Substitutions in a minibinder against a DUF1795 domain-containing protein

The target is a DUF1795 domain-containing protein from Yersiniaceae.

Target sequence: MMDYRIQEATFPFPGEEWVDSSMNIIKHPETHTSLIVTRGKIPLTRTFKEELEFQWQQLAPLVEQLKSEPQQRVRLTQAPTVYAVETISQFIRAENTHYQRQLAIEHPDGKSMLILTYTAMQPFSVEEDQYWQQVKNTLTFTV

Starting binder sequence: HKTKEEKEEKMKKEMAELLKELEKRMKKLMEEMMKRLEEVGEGNEEKREIIIIDYIDQIENLIIFFLRFLVTIFNQ

In silico complex, binder last:
Amino acid sequence: MMDYRIQEATFPFPGEEWVDSSMNIIKHPETHTSLIVTRGKIPLTRTFKEELEFQWQQLAPLVEQLKSEPQQRVRLTQAPTVYAVETISQFIRAENTHYQRQLAIEHPDGKSMLILTYTAMQPFSVEEDQYWQQVKNTLTFTV
Amino acid sequence: HKTKEEKEEKMKKEMAELLKELEKRMKKLMEEMMKRLEEVGEGNEEKREIIIIDYIDQIENLIIFFLRFLVTIFNQ
Repeated sequence: MMDYRIQEATFPFPGEEWVDSSMNIIKHPETHTSLIVTRGKIPLTRTFKEELEFQWQQLAPLVEQLKSEPQQRVRLTQAPTVYAVETISQFIRAENTHYQRQLAIEHPDGKSMLILTYTAMQPFSVEEDQYWQQVKNTLTFTV
Repeated sequence: HKTKEEKEEKMKKEMAELLKELEKRMKKLMEEMMKRLEEVGEGNEEKREIIIIDYIDQIENLIIFFLRFLVTIFNQ
């Protein structure tokens, strides 16, 4: 029997064949910086890289002044064989500039992707940059 | 520096625009799926099932993308 833990409680997971399709939204109440975790399947007609590029193309028409650096391959220190890319971007929407770092990971199962999206309402502070580096240094996968 | 009423009106407009765009993109995916199913025909149930599952996955990805974007831009 596996336990399922959320912020407020722990209860039994329904069974091994059940899939956790949750989205995690973590917000700092003072800085309004957020960390959002999303899960998705890689469509059969696309590779991981193609699906990721498609999602970036979907973003462009929704924002103003999108500036993104080229995707960079990232080595996850505790999972070095896992394919991961980082995109550093910023854009304007809803009268705010959003500063964003996205870590997109091809799950070891080769069929799904895990995306961590770190967004600040001001240029990232030194502490926020240190946290983001810590994520890349410590991320491990449950297997 | 906007009033509370101006902020609420702007947020409603932003939300409506995003929902309309999501609806548009979902309709496009559904049309593409139906076209692929027509091309395959009813005689190949395994292939049709794979197509349906694949497009459901694409629709889910689209919804997740829009939810993430919506939470991002309305984060106070």

The structures here are computed, and so is every verdict on binding, which rests on how a structure prediction model scored the interface; nothing was measured.

1. What happens when the starting binder takes R25E + D57N + R68Q + Q76E, one change in helix 1, two in helix 2 and one in the end loop? Predicted affinity falls. R25 had a hydrogen bond to the backbone of the target's Q58, and E25 only packs there. N57 hardly reaches the target's K41, which D57 had packed against. Q68 keeps I36 and T38 and adds M23, but loses T117 and the hydrogen bond to T38. E76 gives up a backbone hydrogen bond to H32. One likely factor is that asparagine lacks the negative charge that suited K41.

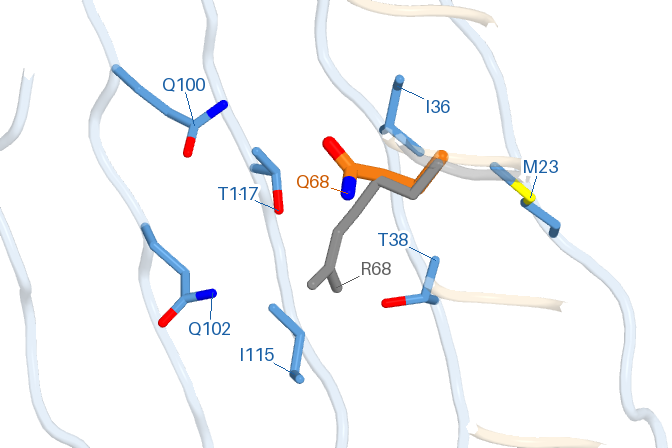
Close-up of R68Q, with the old side chain gray, the new one orange and target residues M23, I36, T38, Q100, Q102, I115 and T117 blue. Each close-up shows one of several predicted models, with close polar atoms joined by dashes; the discussion ignores those that don't recur across predictions.

2. What do Q58K + V71I, both in helix 2, do to the starting binder? The pair is predicted to improve binding, so this variant becomes the running best. Q58 packed only on the target's P43; K58 adds R46 and a hydrogen bond to T45, despite sharing R46's positive charge. Its neighbor D54 also gains hydrogen bonds and packing at T45. I71 covers the same I25 and I36 as V71 did. Perhaps the longer, polar lysine simply reaches more of this loop, though the two changes were not separated.

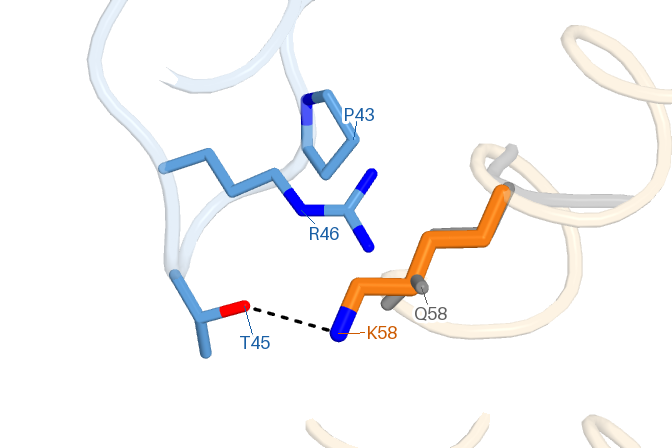
Close-up of Q58K with target residues P43, T45 and R46.

3. Can the running best accept E21P in the middle of helix 1 together with R68V in helix 2? Computed binding goes down, and the running best stays. P21 packs on the target's L62, which E21 only grazed. V68 holds I36 and T117 but loses T38, including its hydrogen bond. At the far end of the binder, K2 and K10 lose contact with E95, K2's salt bridge included. Proline tends to disrupt helices, which may be part of the cost.

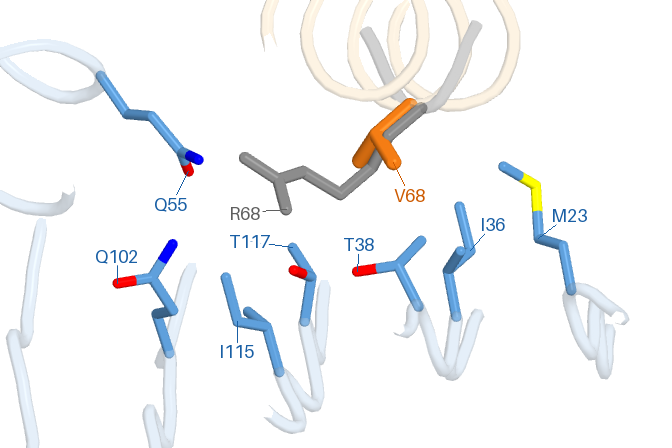
Close-up of R68V with target residues M23, I36, T38, Q55, Q102, I115 and T117.

4. And M26K + I50L + I64T, the first in helix 1 and the others in helix 2? This combination is computed to be favorable and is carried forward as the running best. Position 26 has no steady target contact before or after. L50 now packs on the target's L44, which I50 scarcely met. T64 keeps I64's place on T38. The added nonpolar contact between the two leucines may help, but the three substitutions arrived together.

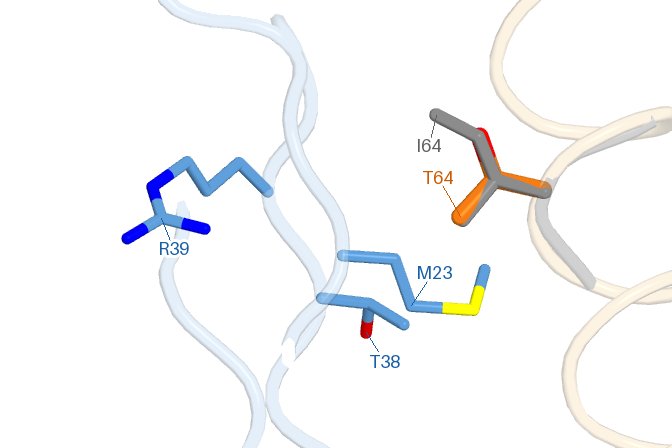
Close-up of I64T with target residues M23, T38 and R39.

5. How does helix 2 fare with F69H + I71V? Predicted binding is weaker, so neither is kept. F69 sits against the target's L59, L62, V63, F91 and R93; H69 retains only L59, L62 and F91. V71 still packs on I25 and I36, so the contact list shows no loss there. Histidine is more polar than phenylalanine, and that probably suits this largely nonpolar patch less well.

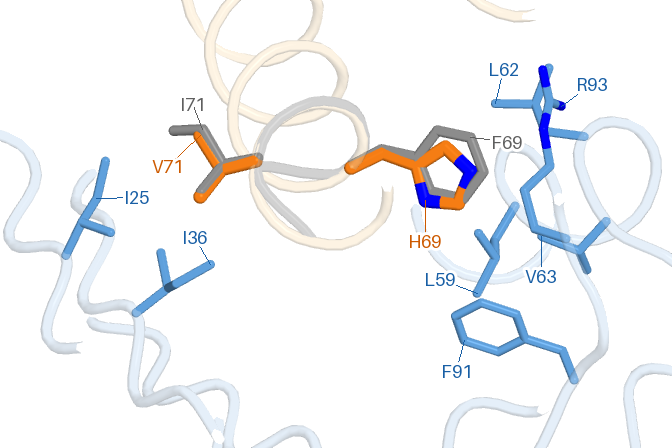
Close-up of F69H and I71V with target residues I25, I36, L59, L62, V63, F91 and R93.

6. What if K10T + E14F + L18F in helix 1 are joined by K58A in helix 2? The variant is predicted to impair binding by a wide margin, and the running best stands. T10 loses K10's salt bridge with the target's E95. F14 packs on R93 where E14 had a salt bridge, and F18 leaves R93 for a slight touch on L62. A58 drops the hydrogen bond to T45 and nearly all contact with P43 and R46. Alanine is probably too short to do the lysine's work, though four changes share this result.

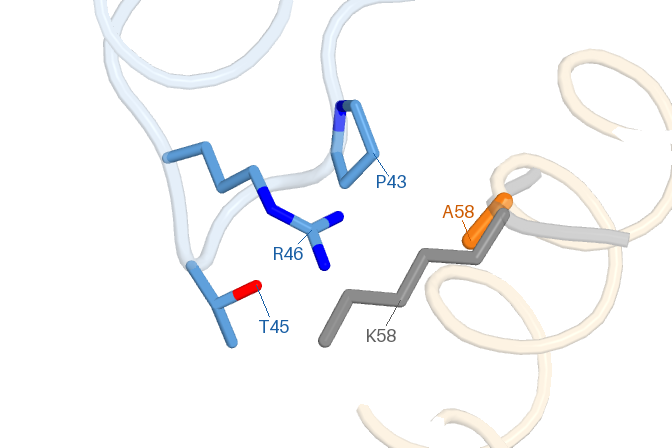
Close-up of K58A with target residues P43, T45 and R46.

7. Suppose the running best takes R25W + F66L + N75W + Q76S: does more aromatic surface pay? Predicted affinity falls sharply, and none of the four is retained. W25 packs on the target's F54 and Q58 but loses the hydrogen bond to Q58's backbone. L66 scarcely meets L62, on which F66 packed. W75 stays on K27 without N75's bond to the backbone of H32, while S76 gains a hydrogen bond to H98 and packing on M121. Leucine's smaller, non-aromatic side chain may leave L62 poorly covered.

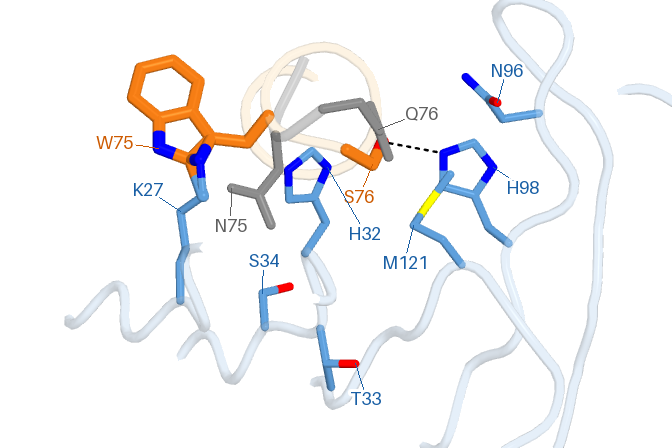
Close-up of N75W and Q76S with target residues K27, H32, T33, S34, N96, H98 and M121.

8. What becomes of the interface under E17W + K58D + N61R + F69M? Computed binding goes down by a large step, so the running best is unchanged. W17 packs on the target's L62 and R93. D58, however, has no steady contact, and R61 loses N61's hydrogen bonds to E51 and the backbone of K41, ending near the like-charged R46. M69 keeps L59 and L62 but not V63, F91 or R93. A long, charged side chain seems a poor stand-in for a small, polar asparagine.

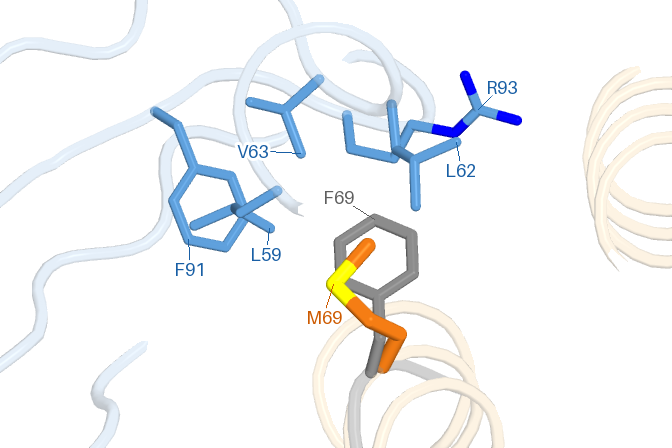
Close-up of F69M with target residues L59, L62, V63, F91 and R93.

9. Would smaller or swapped side chains do, as in R25A + R68T + I71T + T72I? Together they are computed to be unfavorable, and the running best remains. A25 hardly touches the target's Q58 and loses the hydrogen bond to its backbone. T68 keeps only I36, giving up T38 and T117. T71 still packs on I25 and I36, and I72 adds I36 to T119. Elsewhere, L50 and D54 come off L44. Threonine is more polar than isoleucine, so it may match I25 and I36 less well.

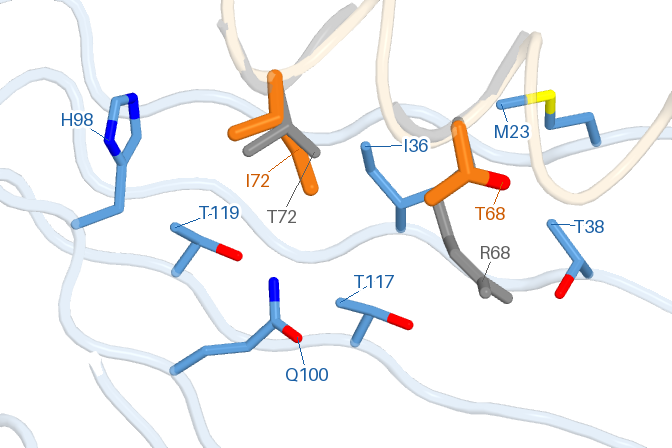
Close-up of R68T and T72I with target residues M23, I36, T38, H98, Q100, T117 and T119.

10. Does helix 1 need its acid at position 14, or will E14M + R36K serve? Predicted affinity is essentially unchanged, so the running best is kept. E14 formed a salt bridge with the target's R93; M14 packs on R93 and A94 instead. R36 barely met T45, and K36 does not meet it steadily. K10 stops packing on E95, and L18 on R93. The new nonpolar contact with A94 may offset the lost charge pair.

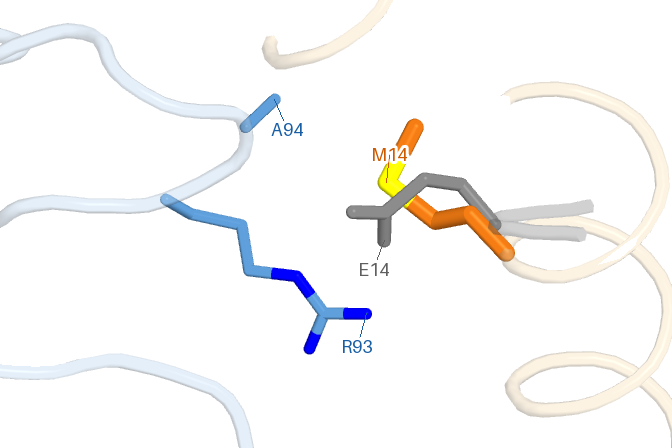
Close-up of E14M with target residues R93 and A94.

11. What of K10E + I73V + N75H, spread over helix 1, helix 2 and the end loop? Predicted binding is neither clearly stronger nor clearly weaker, and the running best holds its place. E10 replaces a salt bridge with the target's E95 by two like charges close together. V73 stays on R93, as I73 did. H75 keeps K27 but loses the hydrogen bond to H32's backbone, while R25 gains one to Q58. The contacts alone do not explain why these losses cost so little.

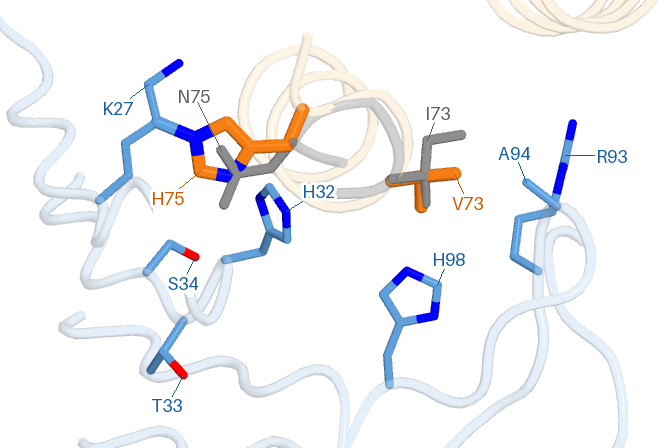
Close-up of N75H and I73V with target residues K27, H32, T33, S34, R93, A94 and H98.

12. Now K10F in helix 1 with D57A + L62T + R68V in helix 2: what does this set do? It is predicted to improve binding and becomes the running best. F10 trades K10's salt bridge for packing on the target's A94 and E95. A57 keeps P43 but leaves K41. T62, like L62, touches the target only lightly. V68 again holds I36 and T117 without T38. Phenylalanine may give A94 a better nonpolar partner. The same valine at 68 was in a weaker variant beside E21P, so its own effect stays open.

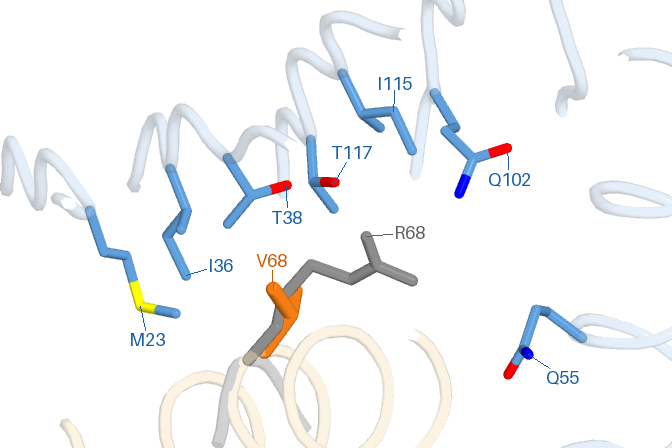
Close-up of R68V with target residues M23, I36, T38, Q55, Q102, I115 and T117.

13. How does this new running best respond to E21P + V40A + I53E? Predicted binding is weaker, and the substitutions are dropped. P21 again packs on the target's L62, and position 40 has no steady contact either way. E53 still packs on L44, as I53 did. Farther off, F10 loses E95, M11 loses A94 and F65 loses M113, while N75 gains a hydrogen bond to H32's backbone. A charged glutamate is probably less at home than isoleucine against a leucine.

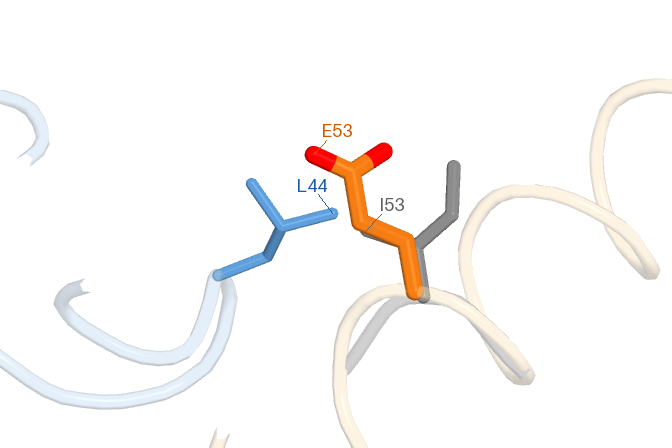
Close-up of I53E with target residue L44.

14. Is anything altered by I63T + I73V in helix 2? Binding is computed to be about the same, so the running best is not replaced. Position 63 has no steady target contact with either residue. I73 packed on the target's R93 and H98, whereas V73 keeps only R93; F69 meanwhile gains F91. Valine is smaller but still nonpolar, which may be why the exchange is tolerated.

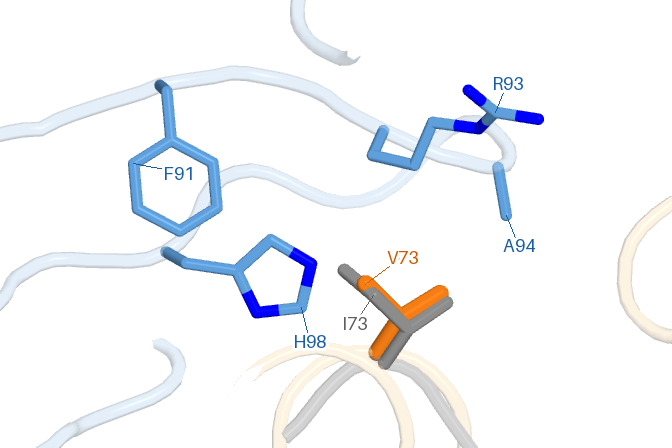
Close-up of I73V with target residues F91, R93, A94 and H98.

15. Can a charge replace a leucine at the interface, in K13R + L67K? The predicted effect is close to nil, and the running best stays. Position 13 makes no steady contact before or after. K67 packs on the target's M23 just as L67 did. T72 gains a backbone hydrogen bond to H98, while Q76 loses M121. Lysine's long hydrocarbon stretch may be enough to cover a methionine.

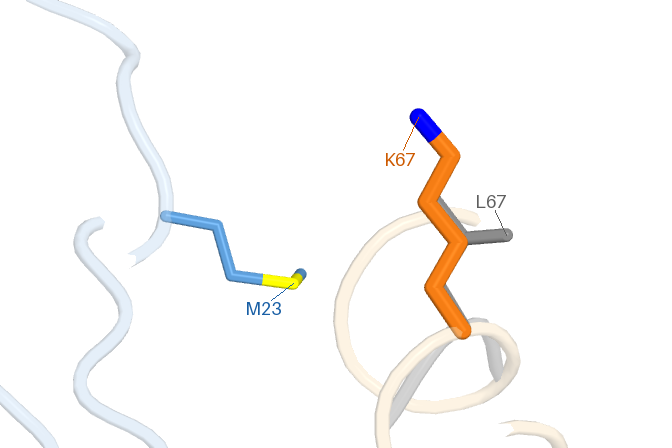
Close-up of L67K with target residue M23.

16. What follows from K58L + T62I + V68E + I71R, all in helix 2? Predicted affinity falls heavily, and the running best is untouched. L58 keeps the target's P43 but loses R46 and the hydrogen bond to T45. I62 gains packing on Q58. E68 holds I36 and T117 and adds T38. R71 keeps I25, loses I36 and gains a backbone hydrogen bond to K27. Arginine's positive charge near that of K27 is a plausible penalty, one among several.

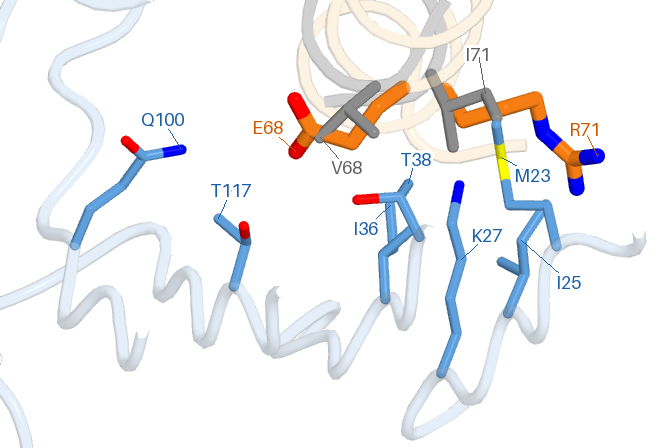
Close-up of V68E and I71R with target residues M23, I25, K27, I36, T38, Q100 and T117.

17. What if T62I comes instead with F65E? The pair is computed to be unfavorable, and the running best is retained. I62 only grazes the target's F54. F65 packed on Q55, M113 and I115; E65 keeps Q55 alone. N61 also loses M113, though F69 gains F91. A negative charge is likely a poor match for nonpolar M113 and I115.

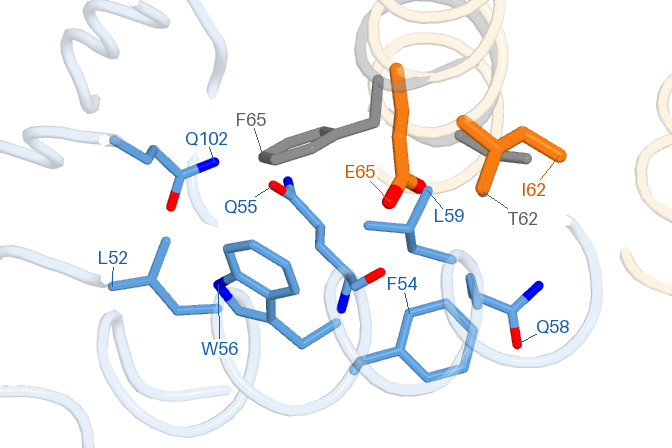
Close-up of F65E and T62I with target residues L52, F54, Q55, W56, Q58, L59 and Q102.

18. And E21A + N61M + F66V + V68D? Computed binding goes down by a large amount, so the running best stands. A21 touches the target's L62 as lightly as E21 did. M61 packs on G40, K41, E51, Q55 and M113, yet loses N61's hydrogen bonds to E51 and K41's backbone. V66 loses L62 altogether. D68 keeps I36 and T117, adding T38 and a hydrogen bond to T117. Valine is probably too small to replace phenylalanine at 66; extra contacts elsewhere do not rescue the set.

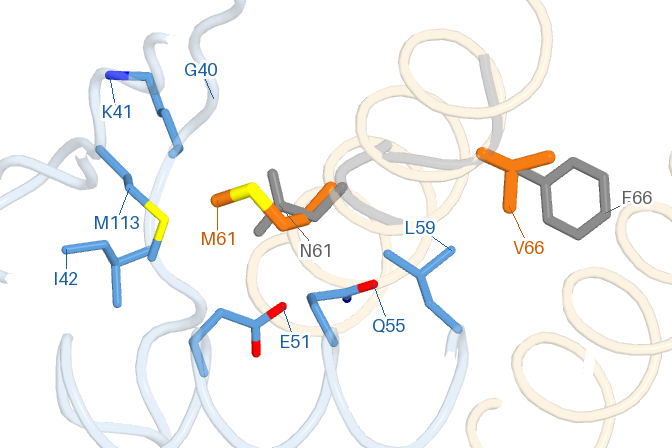
Close-up of N61M and F66V with target residues G40, K41, I42, E51, Q55, L59 and M113.

The overall best is the variant that brought in K10F + D57A + L62T + R68V on top of the earlier gains. Its predicted binding is far stronger than the starting binder's.

Final binder sequence: HKTKEEKEEFMKKEMAELLKELEKRKKKLMEEMMKRLEEVGEGNEEKRELIIIDYIAKIENTITFFLVFLITIFNQ

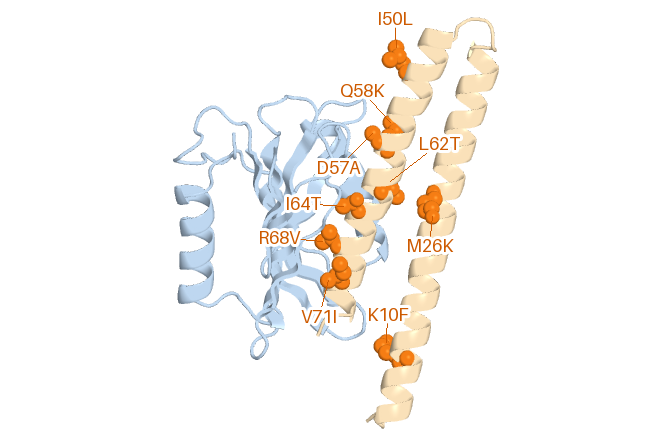
The whole final complex, with the target pale blue, the binder pale orange and the side chains that differ from the start shown as orange spheres.

What, then, does this target want from a binder? The predictions favor a second helix that carries most of the interface. Large aromatic side chains suit positions 65, 66 and 69, which cover the target's M113, I115, L59 and L62; every replacement tried there came in a weaker variant. Position 71 favors isoleucine against I25 and I36, with valine, threonine and arginine all in weaker sets. Near the target's P43 to R46 loop, lysine at 58 and asparagine at 61 offer polar contacts that none of their replacements matched. Position 68 accepts valine in the best design, while both acids tried there came in much weaker variants.

Helix 1 looks more flexible. Position 10 takes phenylalanine in the best design, and methionine at 14 costs nothing clear, so neither salt bridge seems essential. Positions 67 and 73 also tolerate change. The predictions advise against proline at 21 and acids facing nonpolar target residues. Since substitutions were always tested together, each of these lessons is a lead to test singly, not a settled rule.